Mutations in a minibinder against a Comamonadaceae single-stranded DNA-binding protein

Target, single-stranded DNA-binding protein: MIDALISGRIRGAVTVRTSKNGKPFAAWRIATTDKNGDGVLCSCIAFSTTAIDAVQRLSDGDSLAVSGEAAINAWQGNDGLQRQGLDVLAHAVLTAYHLGRKRKGSEPPQDDREGGAT

Starting design, a 91-residue minibinder: SEIEEVFAELLEKLEELGVENAGSAANKAMLVLRSLASNKSPEEQEDILENFEDYLEEDMGMPKKAVDIIMKAVRKLLERLQAKKAKKKKS

Co-folded model of the target and the binder:
Amino acid sequence: MIDALISGRIRGAVTVRTSKNGKPFAAWRIATTDKNGDGVLCSCIAFSTTAIDAVQRLSDGDSLAVSGEAAINAWQGNDGLQRQGLDVLAHAVLTAYHLGRKRKGSEPPQDDREGGAT
Amino acid sequence: SEIEEVFAELLEKLEELGVENAGSAANKAMLVLRSLASNKSPEEQEDILENFEDYLEEDMGMPKKAVDIIMKAVRKLLERLQAKKAKKKKS
Repeated sequence: MIDALISGRIRGAVTVRTSKNGKPFAAWRIATTDKNGDGVLCSCIAFSTTAIDAVQRLSDGDSLAVSGEAAINAWQGNDGLQRQGLDVLAHAVLTAYHLGRKRKGSEPPQDDREGGAT
Repeated sequence: SEIEEVFAELLEKLEELGVENAGSAANKAMLVLRSLASNKSPEEQEDILENFEDYLEEDMGMPKKAVDIIMKAVRKLLERLQAKKAKKKKS
């Protein structure tokens, strides 16, 4: 089992489905990038009401992070290159509000490497 | 493990049907199974299974044969996991 924290942006629509007993299920995708700037897609599902409530308010391009269980998927793209993505069962979703608010006063130096203050 | 063996067989069946995204579907089924086994009531389990079946058909666009194979595997494994938990229970 892989436990992961994944950050990126919503790609496409967030889908919410409801069982006949009114229990929700959500599915969405997260686009992120590897070090080369190539897109990496994470295909996410959730059953937790808390996670669904958070993610269903998001639109294409909105920032988020998810915490959950992941599995690696690999395939060959249309260009013949090997590609990888993640399948994720999300337990928690962090929105841009949580990420920004938590970091305003004590955010460590960004990964842009100020050079560590020299 | 027993779970990994069943999902390997599931993946083979899906590949024989020529299903696109077979690997992702098998991954999602495994993740869903783990959630189902984590102390859910039978009603909660059926709600999750109904939603997952719809997800496979509508969002992943899987043919009905593939959906049926996936759901059958998930239900079978859930029964095995629940039988194992009942055996381990001690008082």

The site was a face of the target's strands and nearby loops. The binder's second helix lay across target Ile45, Glu69, Asp87 and Leu89, and its third across Arg17, Phe25 and the Ser19–Lys23 loop, with target Phe47 touching both. All structures and binding effects were computed, not measured. Each mutant was built from and compared with the working design, the best so far. Mutated positions below are the binder's, and their contact partners are the target's.

The first mutant combined Glu43→Asp, Phe52→Asn and Tyr55→Arg. Tyr55 had rested on target Phe25, Ala27 and Ile45, Phe52 had grazed Phe25, and Glu43 had no steady partner. The mutant looked like a large step backward in the prediction. No reliable binding arrangement emerged, possibly because arginine suited that nonpolar patch poorly.

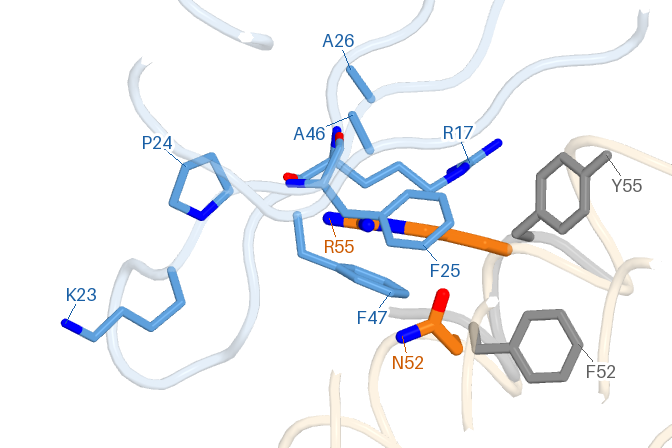
Tyr55→Arg and Phe52→Asn overlaid on the earlier pose near target Phe25 and Phe47, with old side chains gray, new ones orange and target residues blue. Throughout, dashed lines are the polar contacts of just the one model drawn; the text follows the consensus of the predictions, so the two can differ.

Met30→Phe, Leu31→Asn and Glu50→Tyr came next. Leu31 had sat among target Glu69, Asp87, Val88 and Leu89, Glu50 had met Ser19 and Lys20, and Met30 had no lasting contact. There was reason to expect much weaker binding. The complex could not be modelled confidently, and a polar amide may have replaced the central leucine badly.

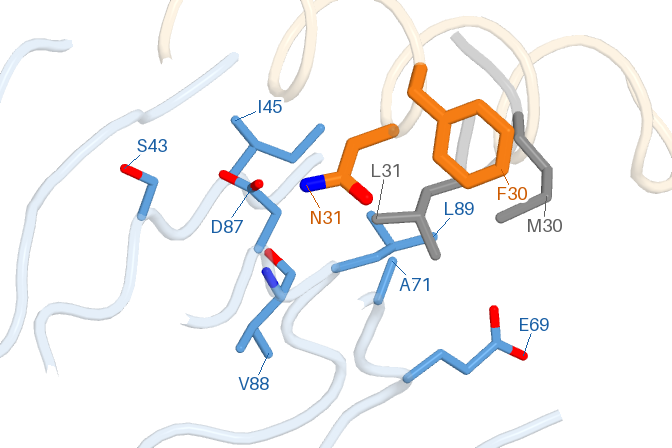
Leu31→Asn and Met30→Phe near target Glu69, Asp87, Val88 and Leu89.

Asn27→Lys was tested with Glu43→Tyr and Glu58→Asp. Asn27 had hydrogen-bonded to target Asp87 and the Ile72 backbone, and Glu58 had touched Arg17. The result was predicted to be a far looser binder than the working design. Lys27 reached Ala71, Asn73 and Asp87 but made neither hydrogen bond, a plausible cost, and binder Arg34 lost its salt bridge to target Glu69.

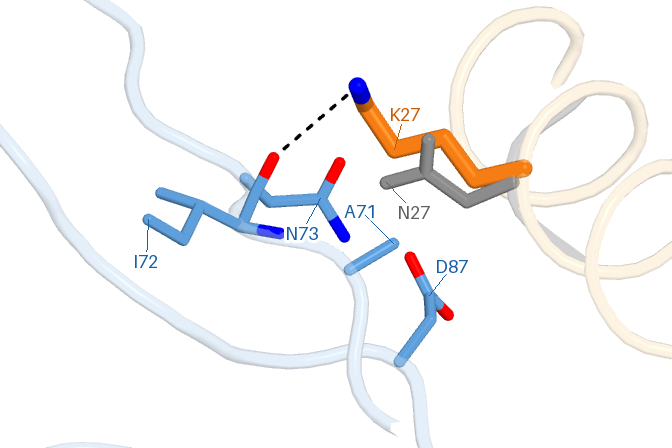
Asn27→Lys beside target Ala71, Ile72, Asn73 and Asp87.

Leu31→Phe, Asp54→Gly, Tyr55→Ile and Glu58→Ile altered both the leucine and the tyrosine that lay on the strands, along with two acids near target Arg17. Computationally, this was a major setback. No dependable pose was found, which suggested that hydrophobicity without the matching shape was insufficient, although glycine could also have loosened the helix.

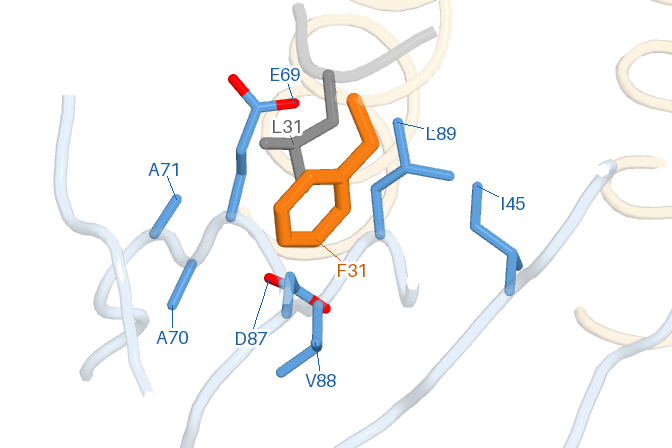
Leu31→Phe overlaid on the earlier pose near target Glu69, Asp87 and Leu89.

Another mutant carried Arg34→Tyr, Ile48→Pro, Asp54→Pro and Asp59→Ala. Arg34 and Asp59 had formed salt bridges with target Glu69 and Arg17, respectively, and Ile48 had touched Phe47. Binding was expected to weaken greatly. Placement was uncertain, probably because two prolines disrupted the third helix while both charge pairs were removed.

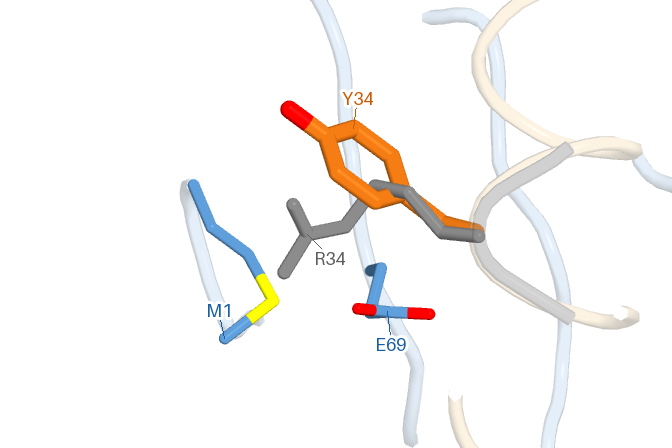
Arg34→Tyr overlaid on the earlier pose beside target Met1 and Glu69.

Asn27→Gln, Lys28→His, Ser35→Asp and Glu50→Gln were evaluated together. Lys28 had contacted target Ser43 and Ile45 and paired with Asp87, while Ser35 had skimmed Phe47 and Leu89. The modelled binder was much looser than the working design. Gln27 lacked the asparagine's hydrogen bonds, His28 made no salt bridge, and Gln50 largely left the loop. Asp35 placed a charge against target Leu89, which may have added to the cost.

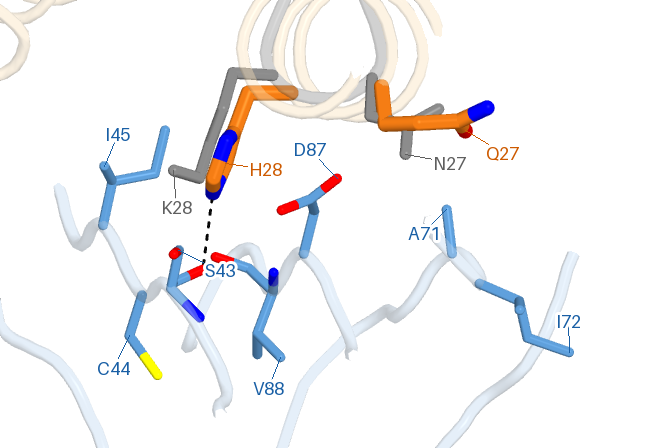
Lys28→His and Asn27→Gln near target Ser43, Ile45, Ile72 and Asp87.

Val32→Leu, Glu43→Ile, Asp47→Leu and Ile48→Ala followed. Val32 and Ile48 had flanked target Phe47, and binder Asp47 had hydrogen-bonded to Ser19 and Asn21. The predicted change was a steep decline. No convincing complex formed, perhaps partly because Leu47 offered the polar loop no side-chain hydrogen bonds.

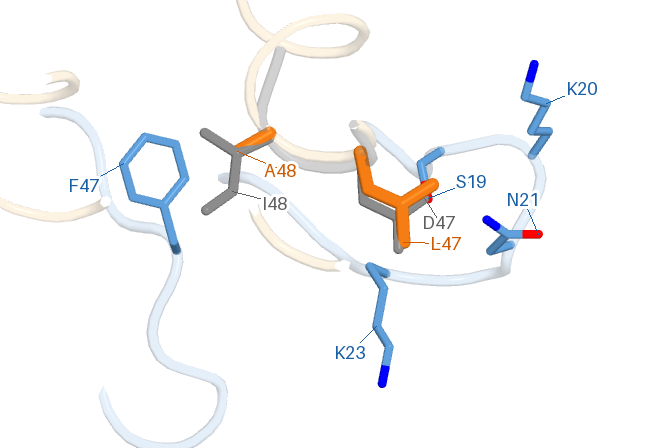
Asp47→Leu and Ile48→Ala overlaid on the earlier pose near target Ser19, Asn21 and Phe47.

In the Gly23→Leu, Asn51→Ala and Val74→Ala mutant, the main contacts at stake were Asn51's hydrogen bonds to the backbone of target Ser19 and Lys23. Gly23 had only brushed Asn73 and Asp87, and Val74 had no steady partner. Binding was expected to be neither stronger nor weaker. Ala51 touched target Lys23, Phe25 and Phe47, and Leu23 met Asn73. This packing may have offset the lost hydrogen bonds and the Arg34 salt bridge, which also disappeared.

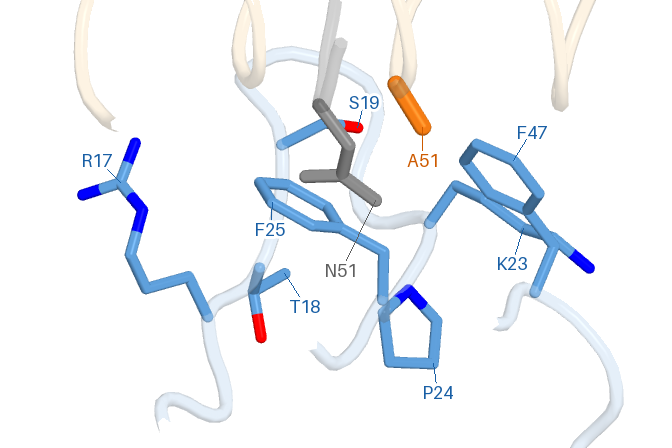
Asn51→Ala near target Ser19, Lys23, Phe25 and Phe47.

Glu50→Lys, Phe52→Lys, Asp54→Leu and Glu58→Gln replaced residues lying by target Lys20, Phe25 and Arg17. The calculations gave a far looser binder than the working design. Its position was unresolved. Exchanging three acids and adding two lysines plausibly created repulsion from this basic part of the target.

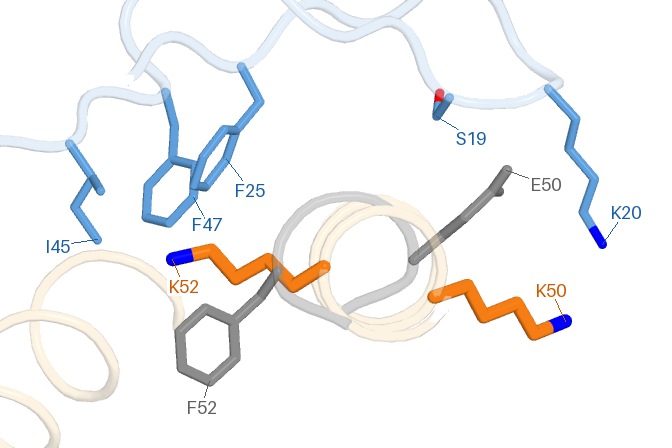
Glu50→Lys and Phe52→Lys overlaid on the earlier pose near target Ser19, Lys20 and Phe25.

Ser24→Arg was combined with Arg34→Tyr, Ile48→Arg and Phe52→Leu. Ser24 had hydrogen-bonded to target Asp87, and Arg34 had touched Met1 as well as Glu69. In the model, this was a long step backward. Arg24 gained a salt bridge to Asp87, but Tyr34 kept only Met1, and binder Leu31 lost target Leu89. A charged Arg48 against target Phe47 may also have been unfavorable.

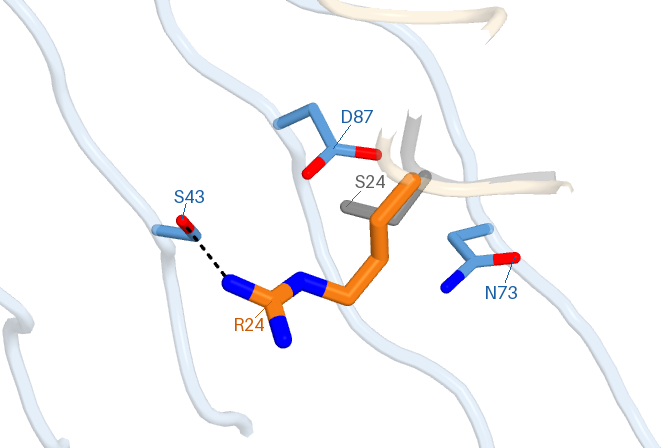
Ser24→Arg near target Ser43, Asn73 and Asp87.

Lys28→Phe, Ser35→Tyr and Glu58→Gly replaced the lysine paired with target Asp87, the serine near Phe47 and Leu89, and the glutamate against Arg17. There was reason to expect stronger binding, and all three were carried into the working design. Phe28 lay on target Ser43, Ile45 and Asp87, Tyr35 covered Phe47 and Leu89, and binder Ser24 gained a hydrogen bond to Asn73. Fuller nonpolar coverage may have outweighed the lost salt bridge, although no mutation was isolated.

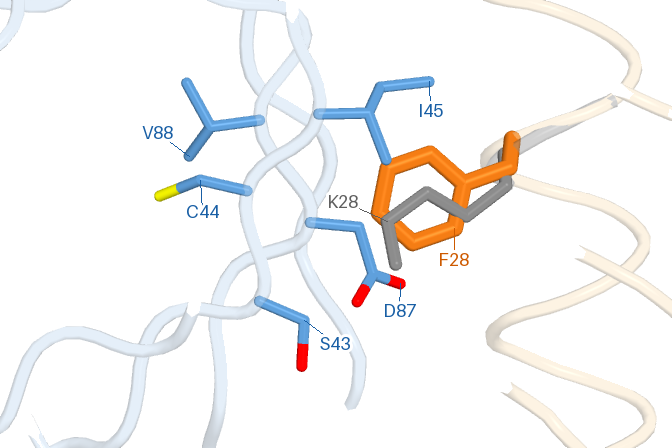
Lys28→Phe beside target Ser43, Ile45 and Asp87.

Asn27→Ser, Arg34→Tyr and Tyr55→Glu changed the partners of target Asp87, Glu69 and Phe25, respectively. The mutant was predicted to bind far more loosely than the working design. It had no trustworthy pose. Serine may have been too short to bridge Ile72 and Asp87, and glutamate too polar for the Phe25 patch.

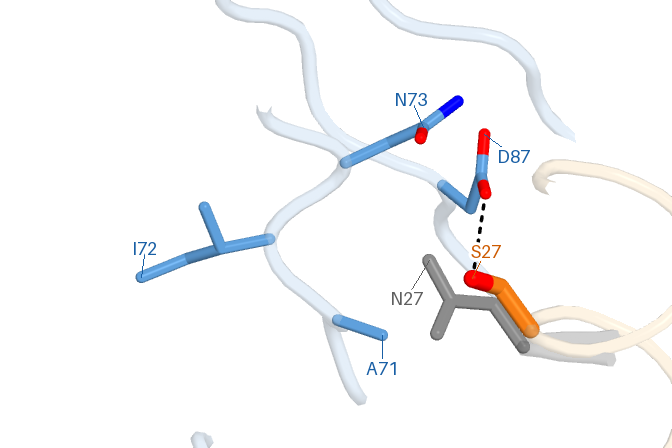
Asn27→Ser near target Ala71, Ile72, Asn73 and Asp87.

Val32→Thr, Asn51→Ser and Tyr55→Phe involved residues contacting target Phe47, the loop backbone and the Phe25 patch. The computed result looked like a wash. Thr32 retained Phe47, Ser51 touched Phe25 and Phe47, and Phe55 kept the tyrosine's partners, suggesting that the hydroxyl was dispensable. Binder Glu50 traded its backbone hydrogen bond with target Lys20 for a salt bridge.

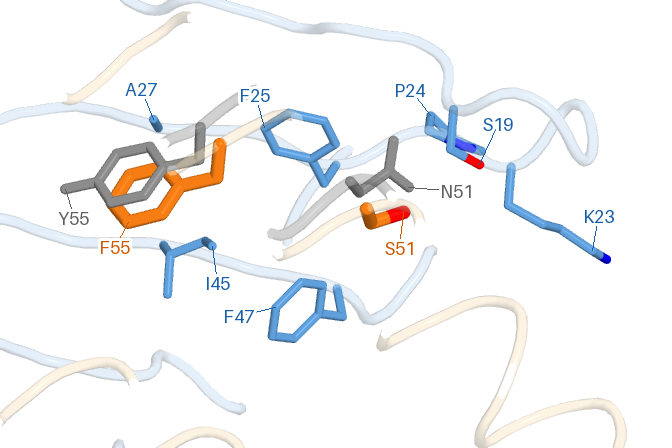
Asn51→Ser and Tyr55→Phe near target Phe25, Ala27, Ile45 and Phe47.

Phe28→Ala, Arg34→Lys and Ile48→Ala changed the residues facing target Ile45, Glu69 and Phe47. Expected binding stayed about the same. Lys34 preserved the salt bridge and Ala48 still touched Phe47, but Ala28 made no steady contact. The ring at position 28 therefore seemed inessential, casting doubt on its share of the earlier gain.

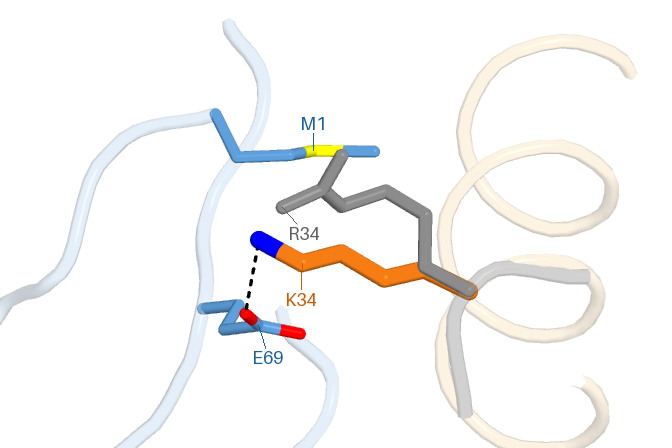
Arg34→Lys beside target Met1 and Glu69.

Asn51→Met and Tyr55→Phe, on either side of target Phe25's contacts with the binder, were joined by Gly58→Glu near Arg17 and by Lys72→Arg, which had no steady partner. The resulting binder was predicted to be looser than the working design. Met51 spread across target Ser19, Lys23, Pro24, Phe25 and Phe47 without hydrogen bonds, and Glu58 regained Arg17. As alanine and serine had been tolerated at 51, bulk was a possible problem.

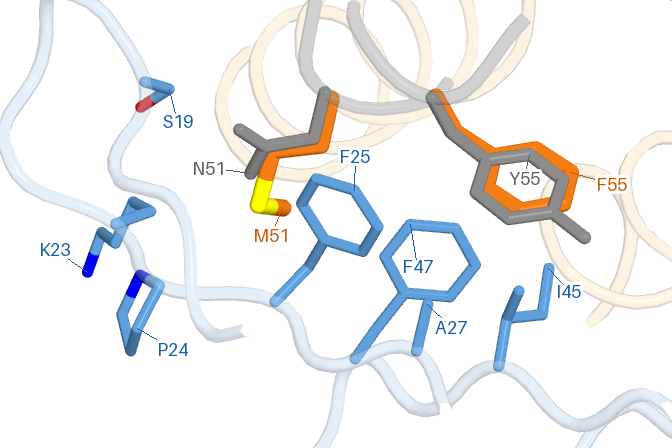
Asn51→Met and Tyr55→Phe near target Lys23, Pro24, Phe25 and Phe47.

The next set was Arg34→Lys, Asn51→Phe, Asp54→Tyr and Asp59→His. Asp54 had lain at the edge of target Arg17, while Asp59 had paired with it and touched Thr15. The prediction showed a large deterioration. Tyr54 met Thr15 and Arg17, His59 shifted toward target Ala27, Trp28 and Arg29, and Phe51 contacted Phe25 as binder Tyr55 lost it. Crowding and the missing Arg17 salt bridge were likely contributors.

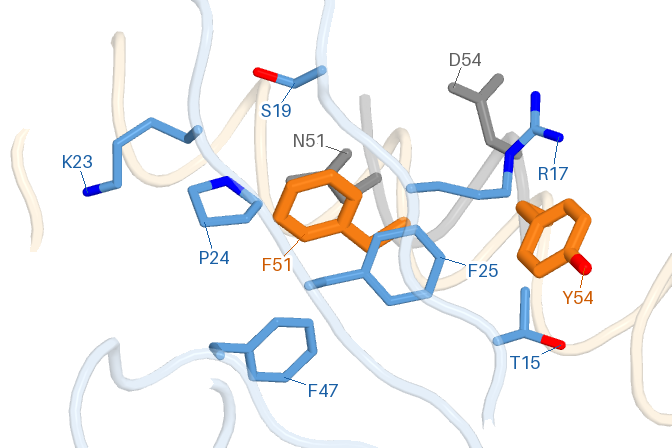
Asn51→Phe and Asp54→Tyr near target Thr15, Arg17, Phe25 and Phe47.

Phe28→Tyr, Ile48→Val and Tyr55→Phe made small changes to residues resting on target Ile45, Phe47 and Phe25. There was reason to expect weaker binding. All three kept their partners, and Tyr28 added a hydrogen bond to the Ser43 backbone. Binder Asp47 and Glu50 lost target Ser19, but the contacts did not clearly explain the decline.

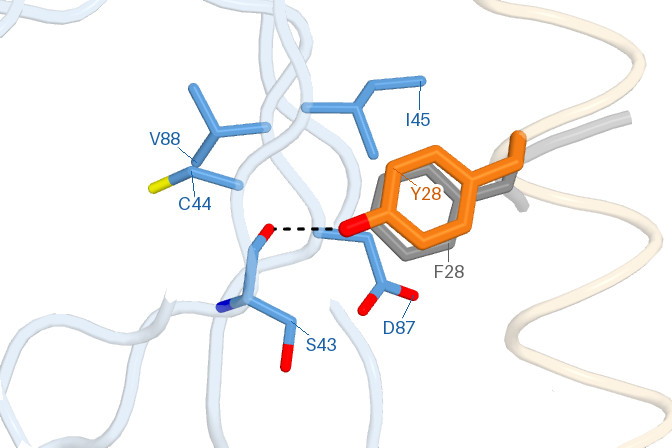
Phe28→Tyr beside target Ser43, Ile45 and Asp87.

Gly23→Leu, Leu36→Ala, Asp54→Val and Tyr55→Phe were then combined. Gly23 and Asp54 had been marginal neighbors of target Asn73 and Arg17, Leu36 had no steady contact, and Tyr55 had covered the Phe25 patch. The mutant was a tighter binder in the prediction and became the working design. Leu23 contacted target Asn73 and Ala74, Val54 fitted against Arg17, Ser19 and Phe25, and binder Asp47 gained a salt bridge to Lys23. Filling the interface edges may have helped, though Leu23 and Phe55 had each appeared before in mutants that brought no gain.

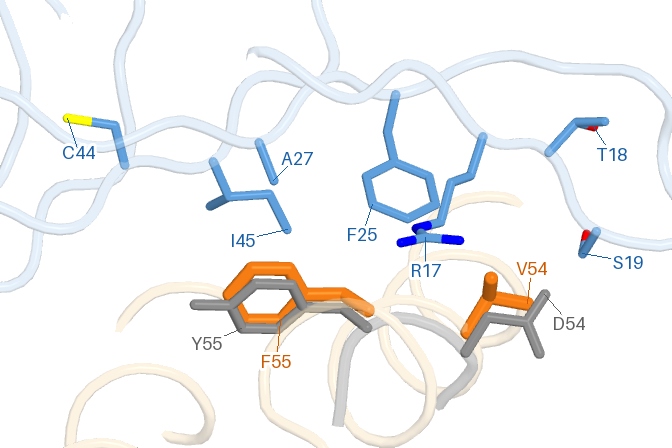
Tyr55→Phe and Asp54→Val near target Arg17, Ser19, Phe25 and Ile45.

Leu23→Gln, Tyr35→Leu, Asn51→Met and Gly58→Glu followed. Leu23 had touched target Asn73 and Ala74, Tyr35 had reached His91, and Asn51 and Gly58 had hydrogen-bonded to the loop and Arg17, respectively. This looked like a step backward in predicted binding. Gln23 kept only a faint contact, Leu35 missed His91, and the hydrogen bonds from 51 and 58 vanished. Met51 and Glu58 had again appeared together, so their effects could not be separated.

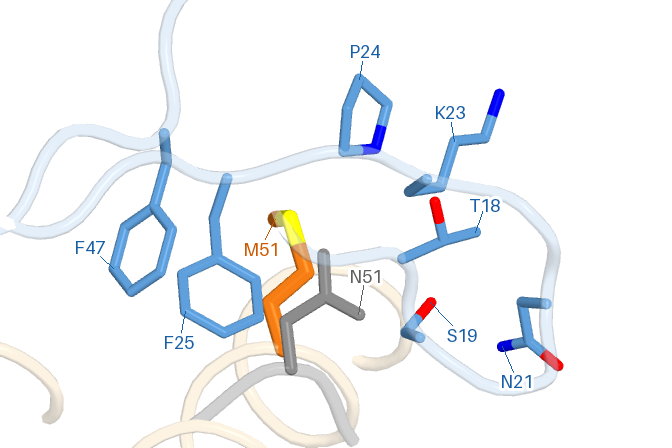
Asn51→Met near target Ser19, Asn21, Lys23 and Phe25.

The best design carried Gly23→Leu, Lys28→Phe, Ser35→Tyr, Leu36→Ala, Asp54→Val, Tyr55→Phe and Glu58→Gly. It was predicted to bind better than the starting design, with a confidently modelled interface.

Final design: SEIEEVFAELLEKLEELGVENALSAANFAMLVLRYAASNKSPEEQEDILENFEVFLEGDMGMPKKAVDIIMKAVRKLLERLQAKKAKKKKS

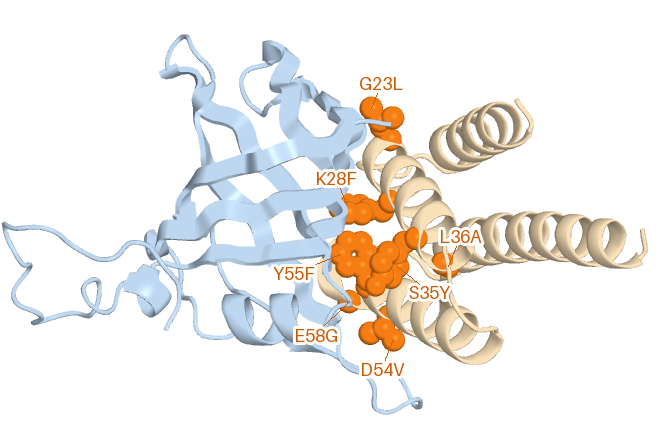
The final complex, with the target pale blue, the binder pale orange and side chains that differ from the start as orange spheres.

With the caution that mutations were always tested in groups, the predictions favored a nonpolar center on the binder: leucine at 31 against target Val88 and Leu89, an aromatic ring at 55 over Phe25, Ala27 and Ile45, and tyrosine at 35 over Phe47 and Leu89. Leucine at 23 and valine at 54 suited the edges, while position 28 accepted phenylalanine or alanine. The favored polar anchors were binder Asn27 for target Ile72 and Asp87, a basic residue at 34 for Glu69, Asp47 for the loop and Asp59 for Arg17. Position 51 suited asparagine or something smaller. The predictions disfavored mutants with charges on the nonpolar patches, bulk at 51, prolines in the third helix or added positive charge facing target Arg17 and Lys20.